Fitting a helical minibinder to a lysine- and tyrosine-rich surface

The site posed a problem of mixed chemistry. A target helix presented methionine and tyrosine side chains, which offer nonpolar surface, right beside lysine and arginine, whose charges need water or a partner. Polar loops and strands bordered it, so a binder had to cover the greasy parts while accommodating the polar groups around them. The target was a polymerase beta nucleotidyltransferase domain-containing protein from a Candidatus Woesearchaeota archaeon, possibly just one domain of it. All structures and binding outcomes described here were predicted by computation, and none was measured.

Target sequence: MKQNTLLAKLKKEAKDAYKKNTEIIDILLYGSFIKGKTIPSDIDIIILFNRTIDRDVLKSYKPIIKIYKDFFESFPSESILSEGYSLISDKTLAELYKMKAAYLFRYSLKNKNKSKRMQFYYALYGRNTKGVMEATNSKKFSNETILTPIEYTEVIKEFFEINHVEYFYLPILYPMTYSNAERLNVS

Starting binder sequence: DEDEELREMKDELFDAMEEAEDEFDEIVEDLDDDDDDDDDDEDRFDKLEDRVFDIMEDAIMLDRPSDDDDVKELIDRALKFLEKVDKYEEKLSR

Backbone model:
């Protein structure tokens, strides 16, 4: 099943359940769907309720049940916060917290000679043609450190791996109103 | 204005390159004083070369959609400087 077709089906069932059950605050999807994988390995659904109810509200899936206040006041796990998506509002959890999600990559060229370092920088930034940074809408954060939109993280990983570059990455969240940090402008 | 800002950024990179070249001369002058500390001097050369690569990364970023003659000059100057440092280090190891 295509990812878009499955998502549309999930949204319809979720929105129908939401209409029928006023105790539902939100219905969240997380995991490999958000990472842009072609065939997701897991589909995880969380239902946030205003108060506890004693009945099933989804027919097709067995969701995790949480009380909204407990869930968000206890701060969701990093993976849910960075990868969560509301089937009701069509927004990521980062957008609902008025934040933007990205991945910070740090890489090392210490094991490469001068010629290979220059070749890498031209491939990354481009010279006369579009480089990987522009192709992935990435921004330079500092030397050897880039900020990449979450939907392009696999492209950046593959680029580093093909070029035999050592790297690590960290998901981050930053406020939407953090426009005065010019180096973090990835919109 | 945007053209003036770009000129200032390029001037800063050329200033940084000049400072790296001056530091090379300082390292060379210090080596004439004492031959016993050659291992520490290799670390200084490695750090200097890393600074020059940082300058070139910044310069490449400024040369985004078009060929900029100042950026090309800076990168050529930096690459020739790195060759100069390599040749001096090779001379010391003999």

The binder had 94 residues, and every residue numbered above 100 here belongs to the target. The binder's second helix made most of the contacts, with Phe53, Met56, Ile60 and Met61 along the target helix and Glu57 reaching toward its tyrosines. The third helix contributed near target Lys114 and Met118. Each design was compared with the baseline, the best design up to that point, beginning with this starting sequence.

The first design carried Asp54Glu, in the binder's second helix, where the aspartate rested against target Asn143. Predicted binding was reduced, and the model could not place the variant reliably. With the charge preserved, the extra methylene may have been a poor fit beside that loop.

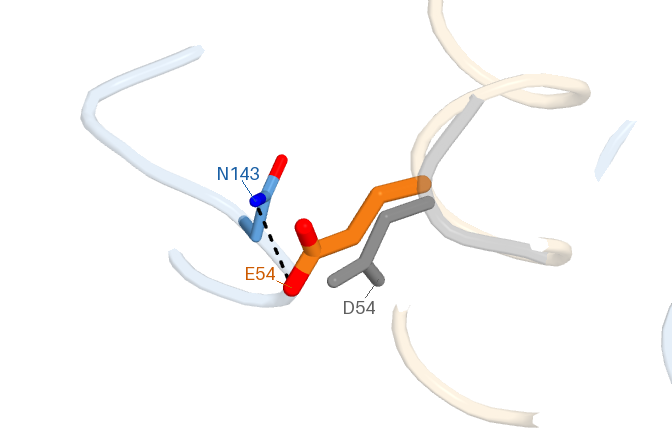
Asp54Glu beside target Asn143, with the old side chain in gray, the new one in orange and target residues in blue. Throughout, dashed lines are the polar contacts of just the one model drawn; the description keeps to bonds found in a majority of the models.

Asp54Ser put a small, neutral side chain at the same contact with Asn143. This change was expected to reduce affinity, and it also left the binding mode uncertain. Since both a longer acid and a shorter alcohol fell short, the position probably valued aspartate's combination of reach and charge.

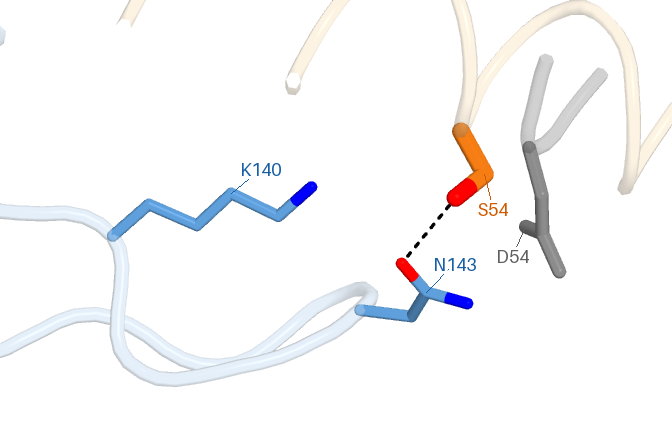
Asp54Ser with target Lys140 and Asn143.

Ile75Phe altered a third-helix residue that only grazed target Met118 and Tyr122. Predicted affinity fell, and no dependable complex emerged. A rigid ring might have crowded the interface or the binder's own helices, though the structure was too uncertain to say.

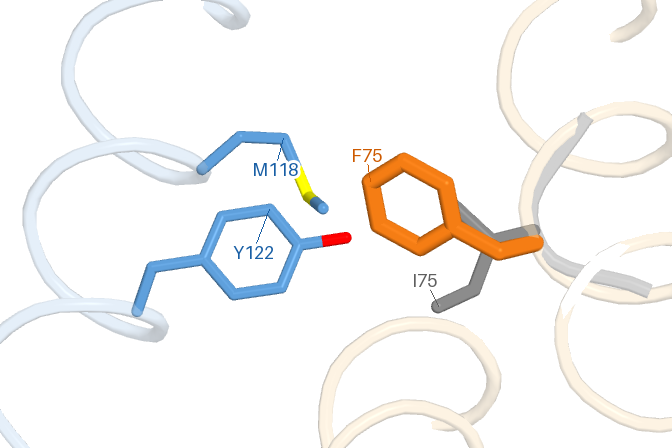
Ile75Phe laid onto the earlier design's pose, near target Met118 and Tyr122.

In a binder loop, Asp67Thr replaced an aspartate that just brushed target Asn128. Binding was predicted to weaken, with no well-defined placement on the target. So slight a contact did not explain the result, although aspartate often helps to shape turns.

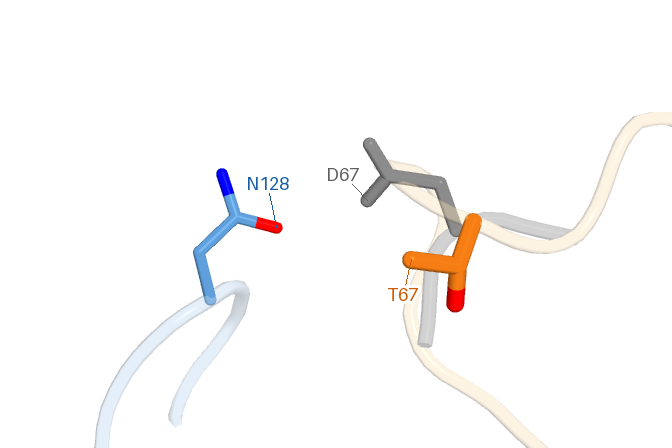
Asp67Thr laid onto the earlier design's pose, near target Asn128.

Leu79Glu introduced a charge in the third helix, where the leucine lay against target Met118. The change was expected to enhance affinity, and it became part of the baseline. Glutamate kept the Met118 contact, while binder Ile60 gained contact with Met118 and Tyr121, and binder Arg64 settled against Gly126. Glutamate's methylenes could apparently stand in for leucine, and its charge plausibly suited the basic surroundings, although no new salt bridge appeared in this model.

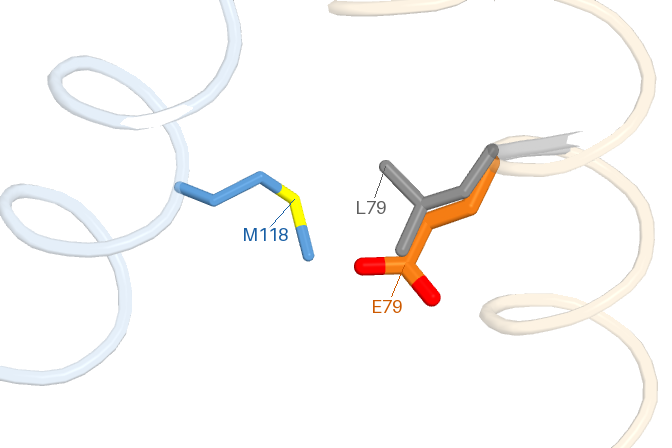
Leu79Glu with target Met118.

Next came Met61Ile, at a second-helix methionine that touched target Tyr125 and Lys140. Predicted binding was greatly reduced, and the binder had no trustworthy position on the target. Isoleucine is similarly hydrophobic but shorter and branched near the backbone, so it may have been unable to follow methionine's path between those side chains.

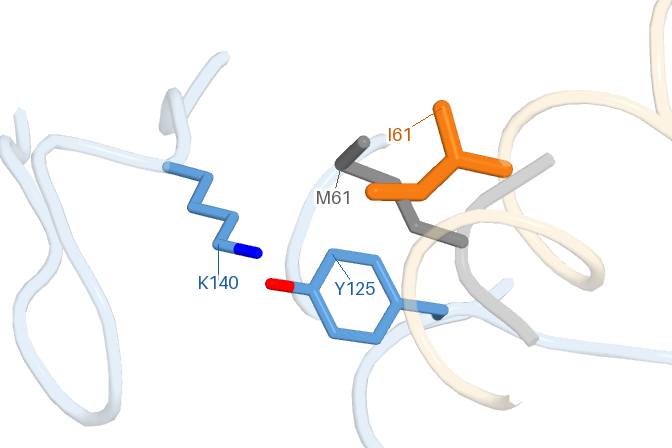
Met61Ile with target Tyr125 and Lys140.

Ile60Leu moved the branch point of a binder side chain that contacted target Met118, Tyr121, Tyr122 and Tyr125. Predicted binding was essentially unchanged, and the baseline kept isoleucine. Leucine held on to the tyrosines but let go of Met118. Binder Phe53 gained contact with Tyr121, Glu57 came to rest against Lys140, and a hydrogen bond to Asn143 passed from Glu57 to Asp54. These small gains and losses seemed to cancel.

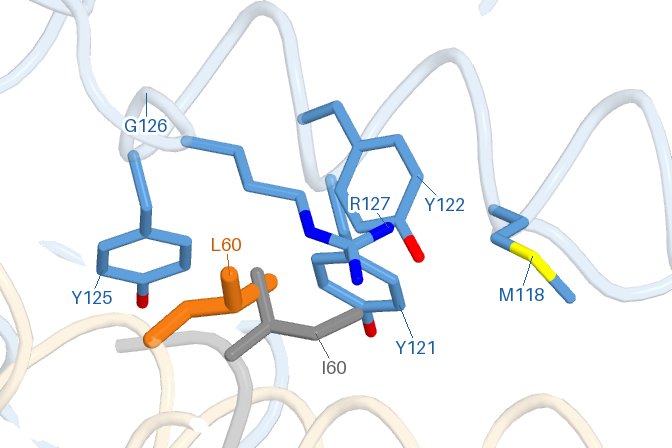
Ile60Leu with target Met118, Tyr121, Tyr122 and Tyr125.

The following design combined Glu57Phe+Glu79Arg. Binder Glu57 lay against target Tyr121 and Tyr125 and made hydrogen bonds to Tyr107, Tyr125, Asn143 and the backbone of Glu144, while Glu79 touched Met118. The pair was expected to reduce affinity sharply, and no reliable binding mode was found. Phenylalanine could make none of those hydrogen bonds, and arginine brought positive charge toward a basic surface. Either could have been responsible.

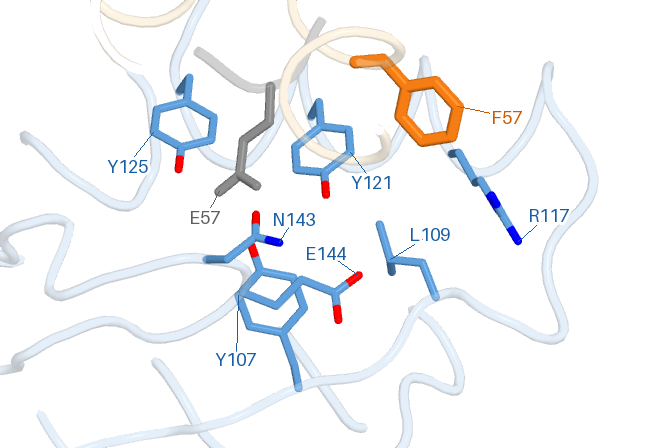
Glu57Phe with target Tyr107, Tyr121, Tyr125, Asn143 and Glu144.

Arg64Lys+Glu83Asp preserved the charge at both binder positions. Arg64, in the loop after the second helix, lay along target Gly126, Thr129 and Lys130 and formed a salt bridge with Glu134, whereas Glu83 in the third helix had no persistent partner on the target. Predicted affinity dropped steeply, and the complex was poorly defined. The arginine had more contacts to lose, but this design alone could not separate the two changes.

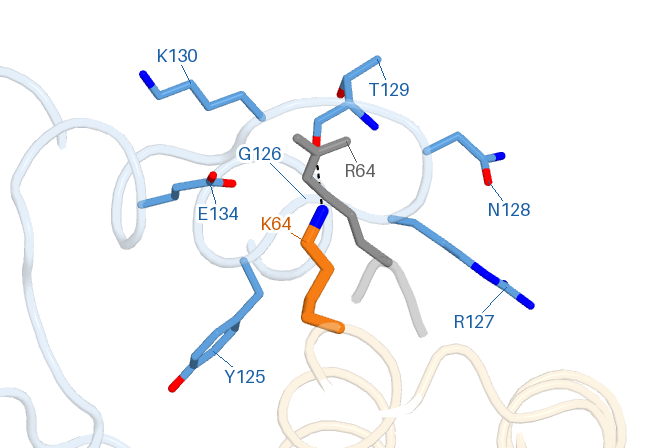
Arg64Lys with target Gly126, Thr129, Lys130 and Glu134.

Glu57Gln+Asp63Ser neutralized two second-helix acids, the glutamate bonded to target Tyr107, Tyr125, Asn143 and Glu144, and an aspartate that skimmed Tyr122. Predicted binding was reduced. The binder shifted, and Gln57 hydrogen-bonded to Tyr121 and Lys140 in place of the original partners, while Ser63 made no lasting contact. Binder Asp54 gained a salt bridge to Lys140 and Phe53 reached Tyr121, but Phe53 left Lys114, and Ile60 left Met118 and Tyr121. An amide cannot accept hydrogen bonds as a carboxylate does, which may explain the rearrangement, though the serine could also have contributed.

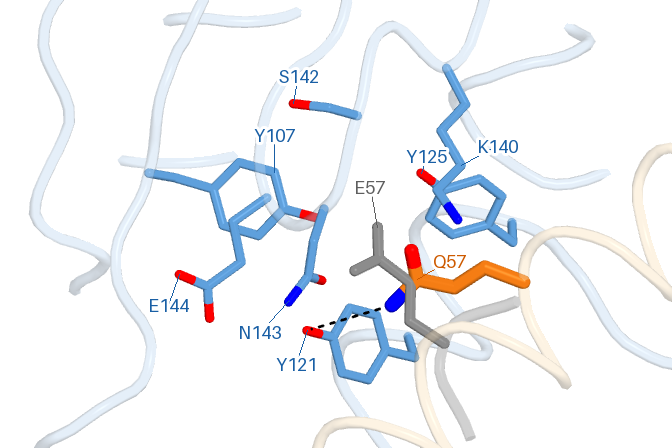
Glu57Gln with target Tyr107, Tyr121, Tyr125, Lys140 and Asn143.

Arg64Lys was then made alone, at the arginine that ran along the target's Gly126 to Lys130 loop and paired with Glu134. A large loss of affinity was predicted, again without a credible docked structure. This change was therefore enough to account for the earlier result with Arg64Lys+Glu83Asp, suggesting that positive charge alone did not satisfy the position.

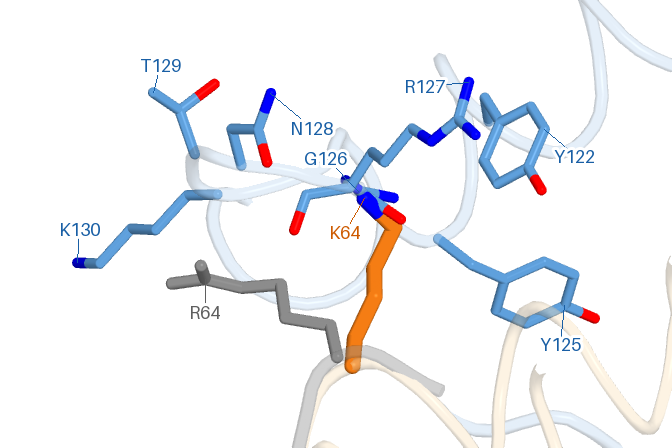
Arg64Lys laid onto the earlier design's pose, near target Gly126, Thr129 and Lys130.

Glu83Asp+Lys91Arg changed two third-helix residues, neither of which had steady contact with the target. Predicted binding improved, and both changes were carried forward. Asp83 formed a salt bridge with target Lys114, while Arg91 remained without a partner. Binder Glu49 gave up its own bridge to Lys114, Ile60 lost Met118, and Arg64 lost Lys130. The shorter acid may have held Lys114 in a more favorable position, but neither change was tested alone, so the gain belonged to the pair.

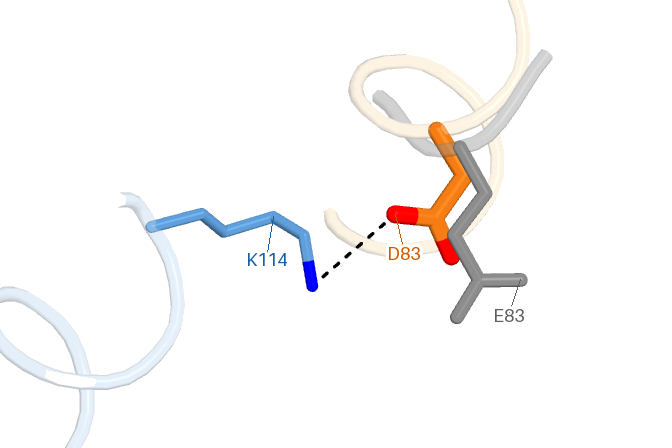
Glu83Asp with target Lys114.

Met61Ile was revisited on this baseline, where the methionine still touched target Tyr125 and Lys140. It was expected to reduce affinity severely. Isoleucine kept both contacts, but binder Glu57 lost its hydrogen bonds to Tyr107, Asn143 and the Glu144 backbone. Glu57 instead paired with Lys140, and Asp54 bonded to Asn143. Methionine's shape thus seemed to matter partly because it let Glu57, one helical turn away, sit properly.

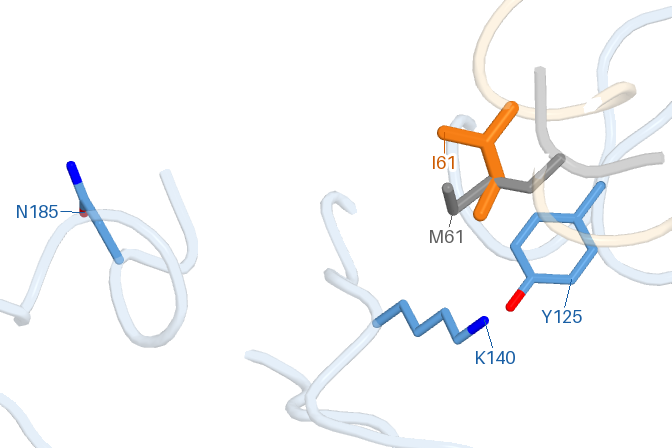
Met61Ile with target Tyr125 and Lys140.

Phe53Tyr added a hydroxyl to the second-helix ring that lay against target Lys114 and Arg117. This design was expected to enhance affinity and became the new baseline. Tyrosine touched the same residues and made no new hydrogen bond, so the contacts did not explain the gain. One possibility was that a ring with a polar tip better suited neighbors with nonpolar stems and charged ends.

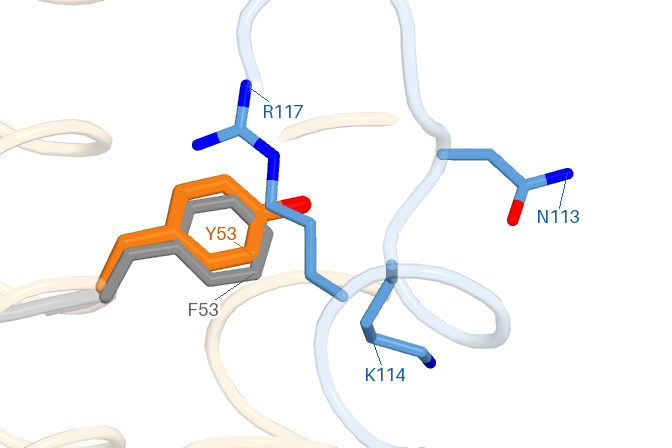
Phe53Tyr with target Asn113, Lys114 and Arg117.

Ile60Leu was tried again, with the binder's isoleucine now contacting target Tyr121, Tyr122 and Tyr125. Here predicted binding was greatly reduced. Leucine retained those tyrosines, binder Asp76 and Glu79 formed salt bridges with Arg127, and Glu79 bonded to Tyr122. However, Glu57 and Asp58 lost their hydrogen bonds to Asn143, and Arg64 lost its bond to the Thr129 backbone. The new interactions apparently did not compensate. Because the same change had been neutral earlier, tolerance for leucine seemed to depend on the rest of the interface.

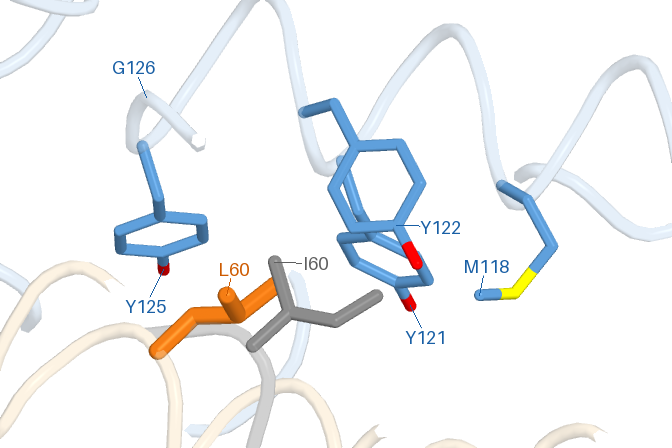
Ile60Leu with target Met118, Tyr121, Tyr122 and Tyr125.

Arg64Lys was also made on this baseline, where the arginine lay against target Gly126 and Thr129, bonded to the Thr129 backbone and paired with Glu134. Predicted affinity fell markedly. Lysine preserved the hydrogen bond and the salt bridge but lost the close packing with Gly126 and Thr129. That pointed to arginine's broad, flat guanidinium group as the important feature, consistent with both earlier lysine variants.

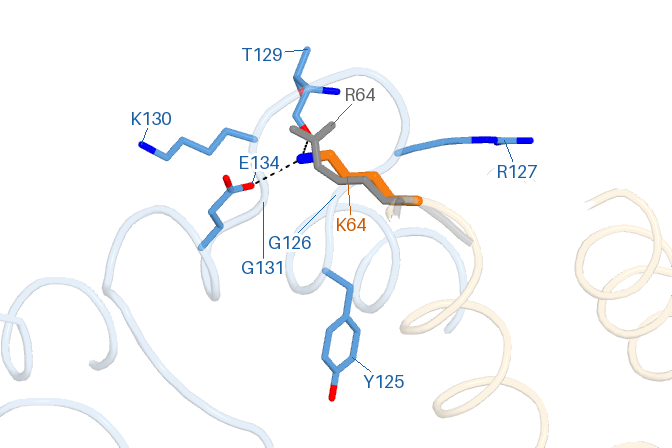
Arg64Lys with target Gly126, Thr129 and Glu134.

Met9Thr changed a first-helix residue that had no sustained contact with the target. Binding was predicted to be reduced, and the baseline was retained. Thr9 also stayed clear of the target, yet the binder adopted a different pose. Direct contacts offered no explanation, though threonine's weaker preference for helices might have disturbed the scaffold.

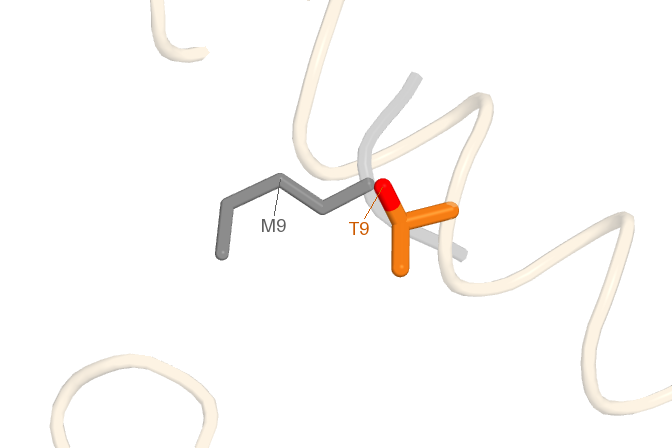
Met9Thr, with no target residue close enough to be drawn.

The best design overall carried Phe53Tyr+Leu79Glu+Glu83Asp+Lys91Arg. Its predicted binding was far better than that of the starting design, and its interface was modelled with confidence. In that complex, binder Glu79 touched Met118 and joined Asp83 in forming salt bridges with target Lys114.

Final binder sequence: DEDEELREMKDELFDAMEEAEDEFDEIVEDLDDDDDDDDDDEDRFDKLEDRVYDIMEDAIMLDRPSDDDDVKELIDRAEKFLDKVDKYEERLSR

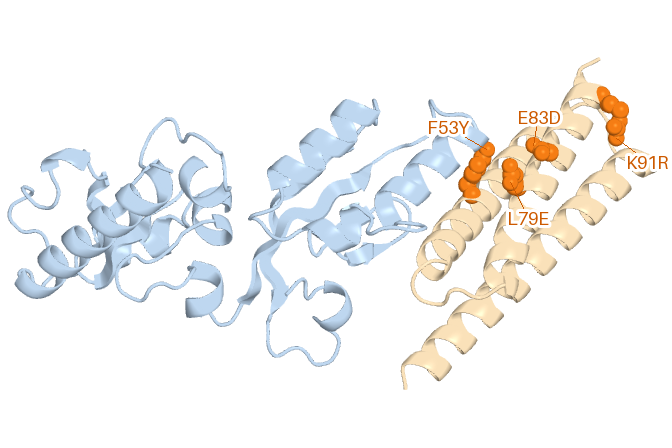
The final complex, with the target in pale blue, the binder in pale orange and the side chains that differ from the start as orange spheres.

Overall, the predictions favored a second helix with Glu57 bonded to target Tyr107, Tyr125, Asn143 and the Glu144 backbone, flanked by Asp54 at Asn143 and the untested Asp58 at Lys140 and Asn143. They favored isoleucine at binder position 60 against the tyrosines, flexible methionine at 61 against Tyr125 and Lys140, and arginine at 64 to lie along the target loop and reach Glu134. Around target Lys114, Arg117 and Met118, they favored tyrosine at 53, glutamate at 79 and aspartate at 83, the last introduced together with Arg91. Met56 and Leu82 supplied further nonpolar contact there but were never varied.

The predictions argued against lysine at 64, isoleucine at 61, leucine at 60 in the improved interface, and glutamate or serine at 54. Replacing Glu57 also looked unfavorable, although it was only changed in pairs, as did phenylalanine at 75 and threonine at 9 or 67. On this target, matching charge or hydrophobicity was often insufficient, and predicted affinity appeared to depend on the precise shape of each side chain.